Student: A lone histidine stands among the strands and loops of this site on an OsmC family peroxiredoxin from Nitrososphaerota, the target of a 90-residue helical minibinder.

Target: MRNKLLTSTSAKHQGMKVKVEQVHDKLLLALNGDSQTILMGWGEDNKIGFKPMEAVLACLAGCSMVDVVEIIRKMRRSIERFFVEVSGERVDDYPRVFSKVKLTYVVYSRDLKPEELEKAVRLSMERYCSVAAMLRRGGVEITFSQEVRSS

Starting binder: DELSREERRRIFTRGAPILLRRLRELRRAVAETDETLYLLAQRLIGRLARAERAYNRGEDRRENEEIFLFIMDVYGGMMERYERARRARQ

Here is the predicted structure of the unmutated complex.
Amino acid sequence: MRNKLLTSTSAKHQGMKVKVEQVHDKLLLALNGDSQTILMGWGEDNKIGFKPMEAVLACLAGCSMVDVVEIIRKMRRSIERFFVEVSGERVDDYPRVFSKVKLTYVVYSRDLKPEELEKAVRLSMERYCSVAAMLRRGGVEITFSQEVRSS
Amino acid sequence: DELSREERRRIFTRGAPILLRRLRELRRAVAETDETLYLLAQRLIGRLARAERAYNRGEDRRENEEIFLFIMDVYGGMMERYERARRARQ
Repeated sequence: MRNKLLTSTSAKHQGMKVKVEQVHDKLLLALNGDSQTILMGWGEDNKIGFKPMEAVLACLAGCSMVDVVEIIRKMRRSIERFFVEVSGERVDDYPRVFSKVKLTYVVYSRDLKPEELEKAVRLSMERYCSVAAMLRRGGVEITFSQEVRSS
Repeated sequence: DELSREERRRIFTRGAPILLRRLRELRRAVAETDETLYLLAQRLIGRLARAERAYNRGEDRRENEEIFLFIMDVYGGMMERYERARRARQ
């Protein structure tokens, strides 16, 4: 019978799904519905996976960078290279949540102005970025800075 | 060090190509039966190949040796999972 049709109908209303499976001592594999993966792990012996809290920082930066790229594209400006450095401080008591997170956006561009990048970052961090909003609602202090470099 | 520098080099240079081949064989063997092992094998193949290239350039030799040993240990666990599933089908 055609199980594909029934699952297709259901999937439209289920939202985002991932599966995280322990695949070895201290090693985790996350899978999505398109066979894409993230490796995570913990402990000193983990040589190849992100620690889960590192993955949170990476997701924050990634979620924001999507906004920033789209905003800069609408400004008709170029991006030759783009990276964000993210750091976080955790409280000492369990659960050891982030208390502070800092992002530094660096864009290489021949035509983007510093104030245009500042505007794009601010729009992302204060209006569009879902991960930033979730963290702030949880009491995390998020700060950011940005720099345009010549290519 | 528990092993000499030459012993570590020999283990890596002889072992990494063998482990890459074994991972590719396992990836093929599970392509229709175990998506988790398939995708894990694919990630480990890429990571080990990168480590081998860096090692051959003289970059981060100790780190890349440790990565090789870790992946070898993970491969052992993958084989245990594969063999268990294969027995259950028989």

How is each candidate judged?

Tutor: Against the template, meaning the best design so far. All structures and changes in binding here are computed, not measured.

Student: What comes of giving the binder leucine in place of Glu63 and glutamine in place of Phe70?

Tutor: Predicted affinity rises sharply, and this becomes the template. Both sit on helix 3. Glu63 has no steady partner, whereas Leu63 rests against the target's Lys47. Phe70 lies across target Leu27 and the loop from Asp45 to Ile48; Gln70 stays against Asn46 and Ile48 and hydrogen-bonds to the backbone of Lys47 and Ile48. An amide may suit exposed backbone better than a ring does, though either mutation could drive the gain.

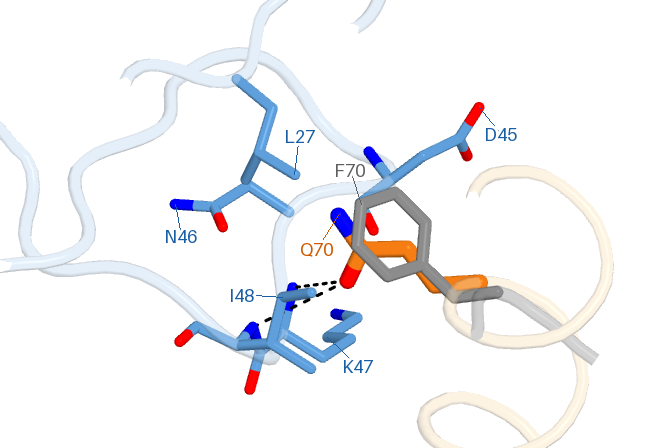
Glutamine in place of Phe70 beside target Leu27 and Asp45 to Ile48, with the old side chain gray, the new one orange and target residues blue. Here and below, any dashes link polar atoms that lie close in one sampled model; the text goes by what most predictions agree on, which may be fewer bonds.

Student: And phenylalanine in place of Leu40, with histidine in place of Val74?

Tutor: This is expected to be a much weaker binder. In the template, Leu40 on helix 2 meets target Val23, and Val74 on helix 3 meets His24 and Leu27. The candidate cannot be placed reliably, so crowding by the larger rings is only a guess.

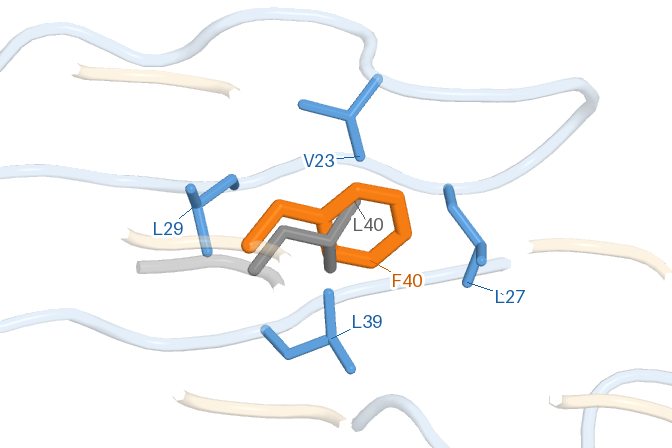
Phenylalanine in place of Leu40, with target Val23, Leu27, Leu29 and Leu39.

Student: What about glycine in place of Gln42, glutamate in place of Arg43 and isoleucine in place of Arg47?

Tutor: Predicted affinity rises, and all three helix 2 mutations join the template. Arg47 only grazes target Ile48, while Ile47 settles against it, plausibly a better hydrophobic match. Glu43 loses arginine's contacts with the target's Leu39 and Thr37 backbone, but still hydrogen-bonds to Thr37 and leans on it. Position 42 has no lasting contact either way. The credit cannot be divided.

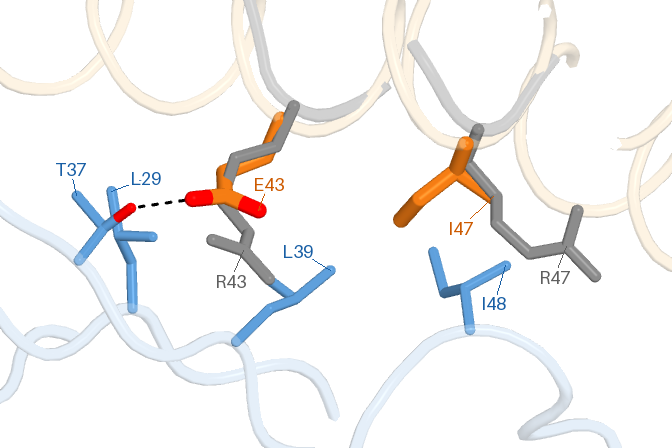
Glutamate in place of Arg43 and isoleucine in place of Arg47, with target Leu29, Thr37, Leu39 and Ile48.

Student: Glutamine in place of Thr36, and asparagine in place of Leu44?

Tutor: Predicted affinity falls steeply. On helix 2, Gln36 keeps threonine's hydrogen bond to target Glu21 and reaches Val23, while position 44 remains marginal. But the binder shifts, and its Leu39, Leu63 and Arg81 lose target Ser35, Lys47 and Glu21 respectively, which may explain the fall.

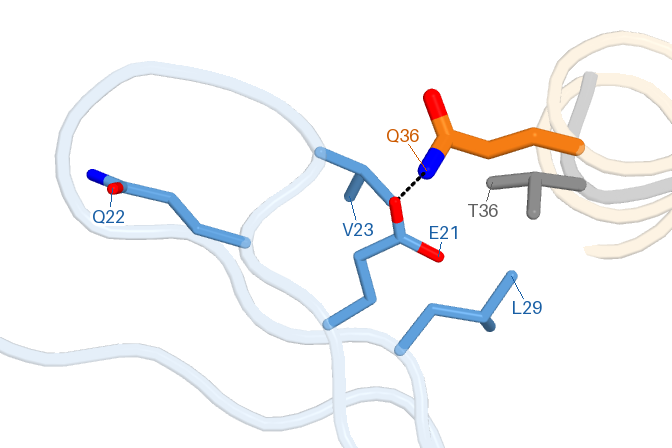
Glutamine in place of Thr36, with target Glu21, Gln22, Val23 and Leu29.

Student: How does leucine in place of Ile47 fare?

Tutor: Predicted affinity is about level, so Ile47 stays. Both isomers lie against target Ile48, which seems indifferent to where they branch.

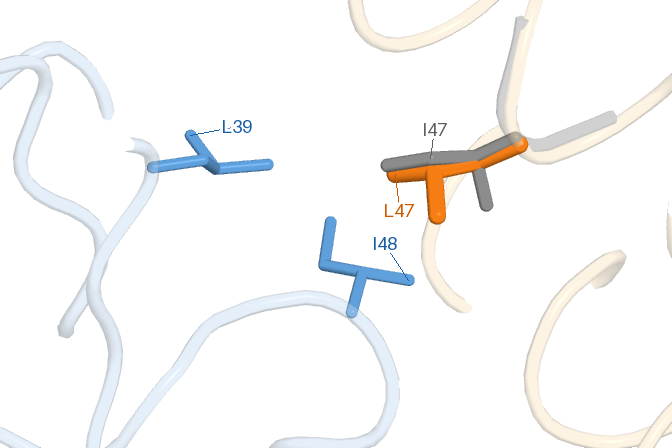
Leucine in place of Ile47, with target Leu39 and Ile48.

Student: Suppose we have arginine in place of Glu43, phenylalanine in place of Gln70 and leucine in place of Met72.

Tutor: A much weaker binder is expected. Arg43 recovers its earlier contacts, and position 72 stays out of the interface. Phe70 covers target Asp45, Asn46 and Ile48 but cannot make glutamine's backbone hydrogen bonds, and Leu63 parts from target Lys47. Those losses are plausible causes, though nothing is isolated.

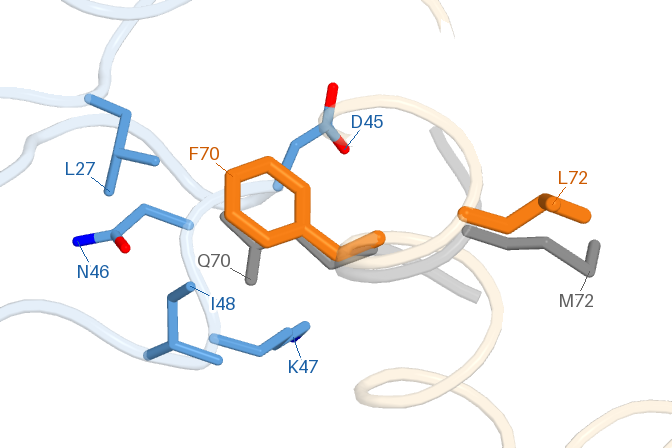
Phenylalanine in place of Gln70 and leucine in place of Met72, with target Leu27 and Asp45 to Ile48.

Student: Valine in place of Gln70, with methionine in place of Ile71?

Tutor: Predicted affinity falls a long way. Val70 touches target Lys47 and Ile48 without bonding to their backbone, Met71 only brushes the Ile48 that Ile71 rests on, and Leu63 loses Lys47. Hydrophobic contact alone may not secure this loop.

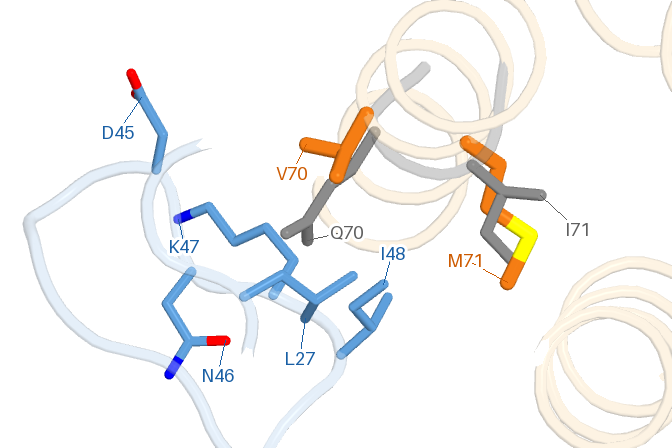
Valine in place of Gln70 and methionine in place of Ile71, with target Leu27 and Asp45 to Ile48.

Student: What of asparagine in place of Thr36 and glutamate in place of Gln70?

Tutor: The candidate is expected to be a far weaker binder. Asn36 hydrogen-bonds to target Glu21 but no longer nestles against it. Glu70 keeps the backbone bond to target Lys47 and loses that to Ile48, perhaps because a carboxylate, unlike an amide, cannot donate. The binder's Leu39, Leu63 and Arg81 also let go of target Ser35, Lys47 and Glu21.

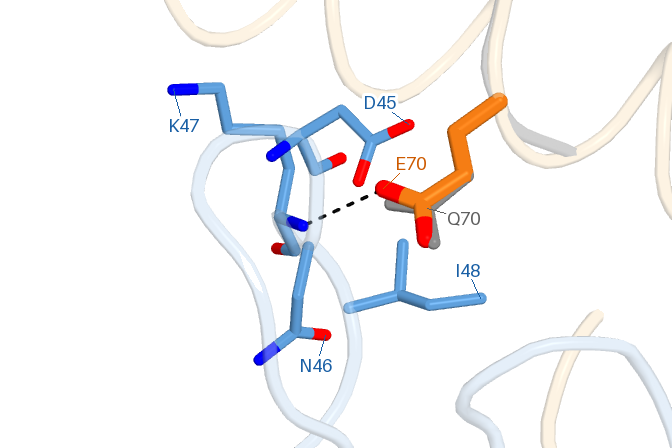
Glutamate in place of Gln70, with target Asp45 to Ile48 and the old binder laid onto the new pose.

Student: And isoleucine in place of Thr36?

Tutor: Predicted affinity rises, making this the template. Ile36 gives up the hydrogen bond to target Glu21 yet stays against that residue, so the bond appears dispensable. Isoleucine branches like threonine, and may do better by offering more nonpolar surface with no hydroxyl to strip of water.

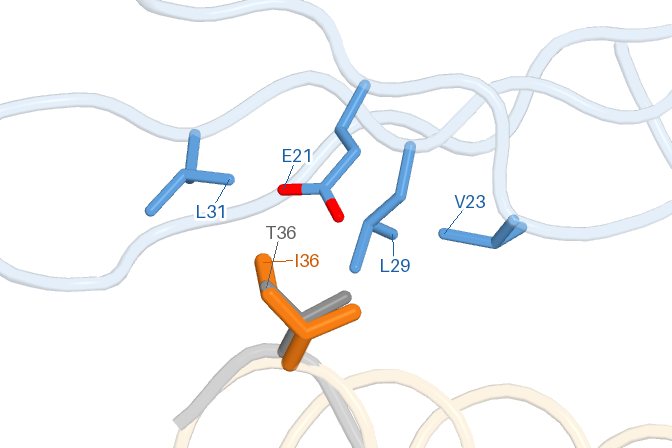
Isoleucine in place of Thr36, with target Glu21, Val23, Leu29 and Leu31.

Student: Lysine in place of Gly77?

Tutor: It is expected to be a weaker binder. Gly77, on helix 3, scarcely reaches target His24, while lysine presses against it. The added contact does not explain the loss; possibly a long, charged chain is unwelcome there.

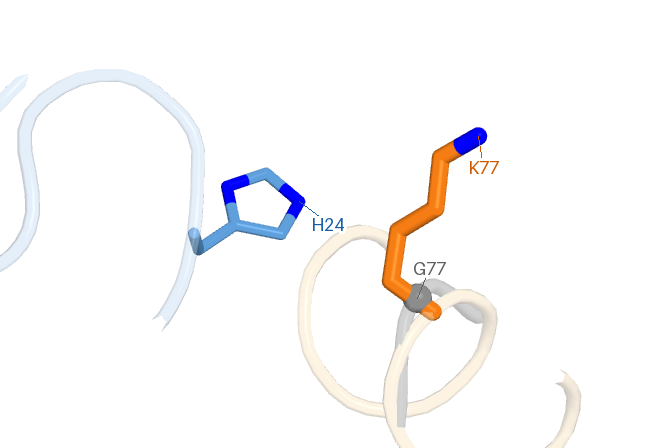
Lysine in place of Gly77, with target His24.

Student: What does serine in place of the binder's Leu39 do?

Tutor: Predicted affinity falls. From helix 2, leucine spans the target's Leu31, Ser35 and Thr37, whereas serine merely skims Leu29, Leu31 and Thr37. It is probably too small and polar to cover these strands, and a new contact between binder Glu35 and Leu31 does not compensate.

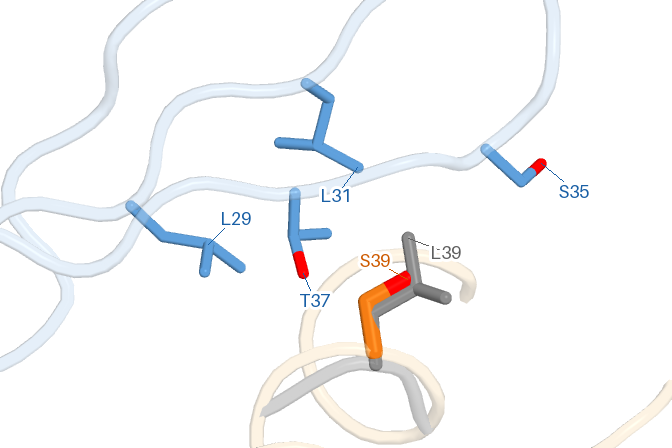
Serine in place of binder Leu39, with target Leu29, Leu31, Ser35 and Thr37.

Student: Consider serine in place of Glu66, leucine in place of Ile71 and asparagine in place of Val74.

Tutor: There is a large fall in predicted affinity. Ser66 still touches target Lys47 but forfeits the salt bridge, and Asn74 keeps His24 but loses valine's contact with Leu27. Leu71 preserves the contact with Ile48. The lost charge pair and hydrophobic contact could both matter.

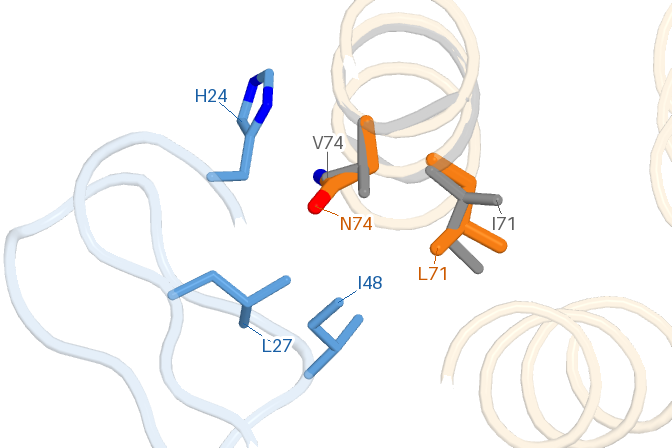
Asparagine in place of Val74 and leucine in place of Ile71, with target His24, Leu27 and Ile48.

Student: How about leucine in place of Glu43, methionine in place of Leu63 and glutamate in place of Gln70?

Tutor: A weaker binder is expected. Leu43 cannot hydrogen-bond to target Thr37, and Met63 has no steady hold on Lys47. Glu70 retains the Lys47 backbone bond and Ile48 contact but leaves Asn46. These losses apparently outweigh Ile36 newly reaching target Leu29.

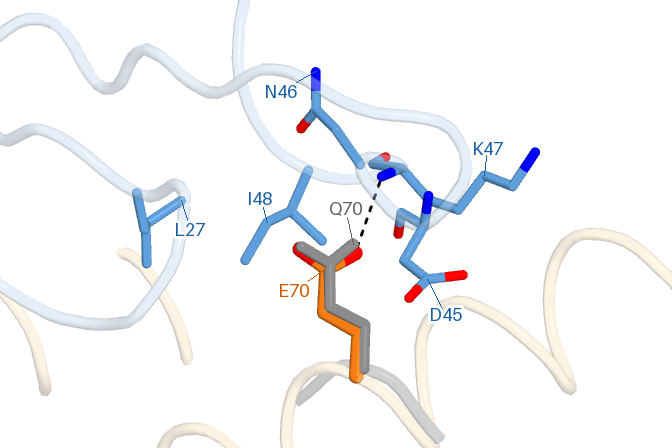
Glutamate in place of Gln70, with target Leu27 and Asp45 to Ile48.

Student: Alanine in place of Glu66, methionine in place of Gln70 and serine in place of Asp73?

Tutor: Predicted affinity falls sharply. The template's side chains supply a salt bridge to target Lys47, a hydrogen bond to its backbone and another to His24. No trustworthy arrangement emerges for the candidate, so its contacts are unknown, but helix 3 may have lost too many polar anchors.

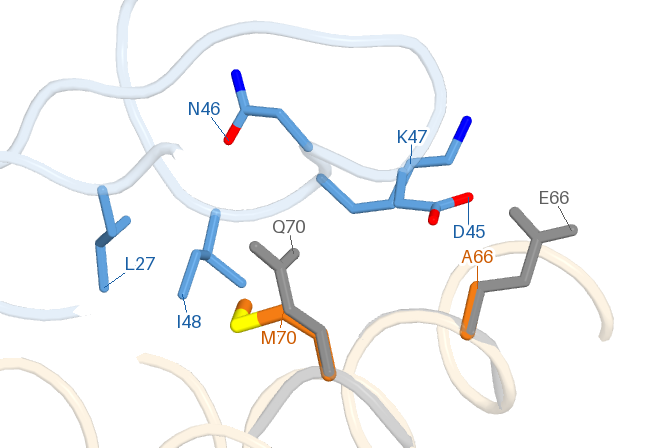
Methionine in place of Gln70 and alanine in place of Glu66, laid onto the template's pose, with target Leu27 and Asp45 to Ile48.

Student: What happens with leucine in place of Gln70, glutamine in place of Ile71 and tyrosine in place of Arg81?

Tutor: This is expected to be a far weaker binder. Leu70 keeps only target Ile48, Gln71 hardly reaches that residue, and Tyr81 offers nothing for the lost salt bridge with Glu21. Polar and nonpolar groups seem to be misplaced at the loop, though any of the mutations could be responsible.

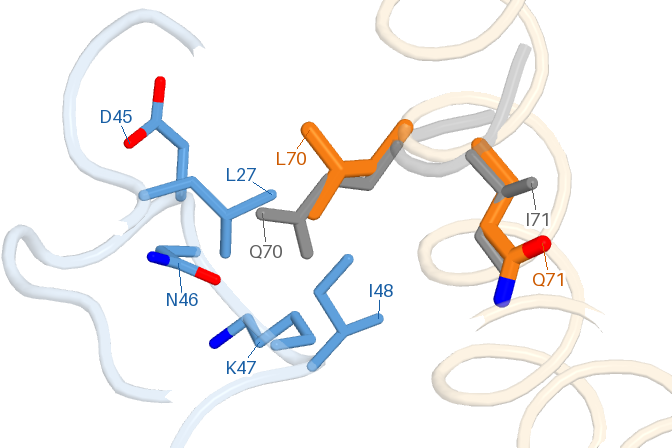
Leucine in place of Gln70 and glutamine in place of Ile71, with target Leu27 and Asp45 to Ile48.

Student: Serine in place of Glu2?

Tutor: Predicted affinity is essentially unchanged, and the template keeps Glu2. Neither residue engages the target from this binder loop.

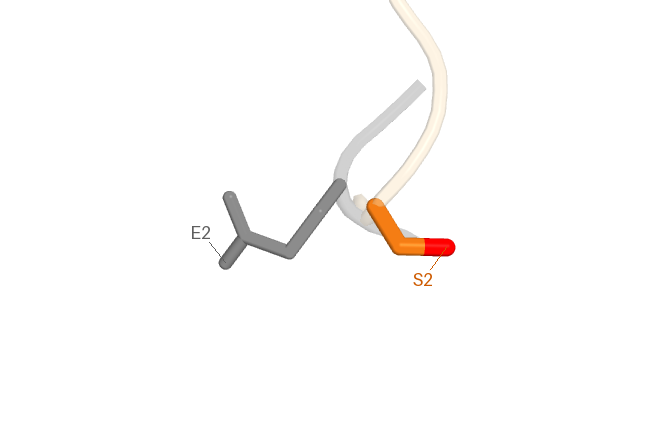
Serine in place of Glu2, with no target residue close enough to draw.

Student: And tyrosine in place of Gln70, with histidine in place of Asp73?

Tutor: Predicted affinity falls greatly. Tyr70 lies on target Asp45 and Ile48 without the Lys47 backbone bond, His73 loses aspartate's hydrogen bond to His24, and Leu63 slips off Lys47. The rings seem poor substitutes for well-placed hydrogen bonds.

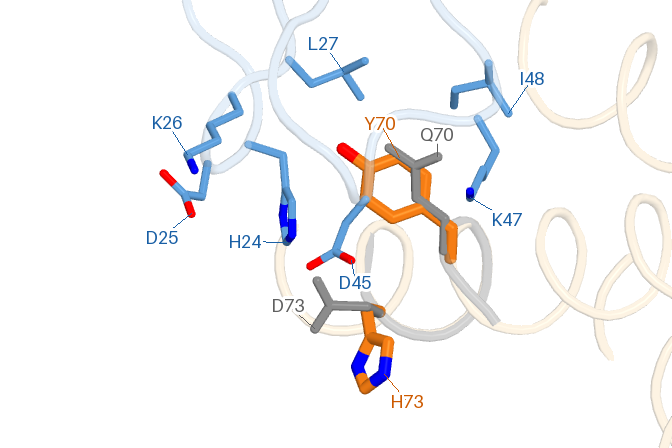
Tyrosine in place of Gln70 and histidine in place of Asp73, with target His24 to Leu27, Asp45, Lys47 and Ile48.

Student: Which design comes out best overall?

Tutor: The one carrying Ile36, Gly42, Glu43, Ile47, Leu63 and Gln70. Its interface is confidently modelled, and it is expected to be a much stronger binder than the start.

Final binder: DELSREERRRIFTRGAPILLRRLRELRRAVAETDEILYLLAGELIGILARAERAYNRGEDRRLNEEIFLQIMDVYGGMMERYERARRARQ

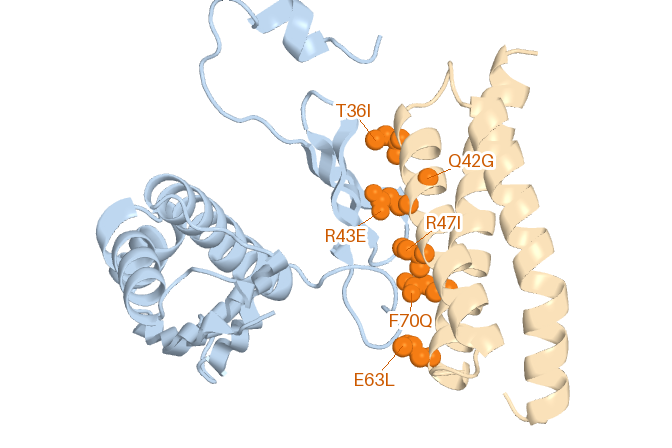
The final complex, with the target pale blue, the binder pale orange and side chains that differ from the start as orange spheres.

Student: So what does this target want from a binder?

Tutor: At the target's Lys47 and Ile48, the predictions favor an amide at binder position 70 bonding to the backbone, aliphatic side chains at 47, 63, 67 and 71, and Glu66 pairing with the lysine. Every candidate replacing Gln70 fares worse, although each also carries other mutations.

Along the strands, they favor nonpolar Ile36 and Leu39, each supported by a single mutation. Leu40 against target Val23 and Val74 against His24 and Leu27 also look worth keeping, as do the polar links from Glu43 to Thr37, Asp73 to His24 and Arg81 to Glu21, though that evidence comes from combined mutations.

They disfavor serine at binder position 39 and lysine at 77 and, less certainly, rings at 40 or 74 and aromatic, aliphatic or acidic substitutes for Gln70.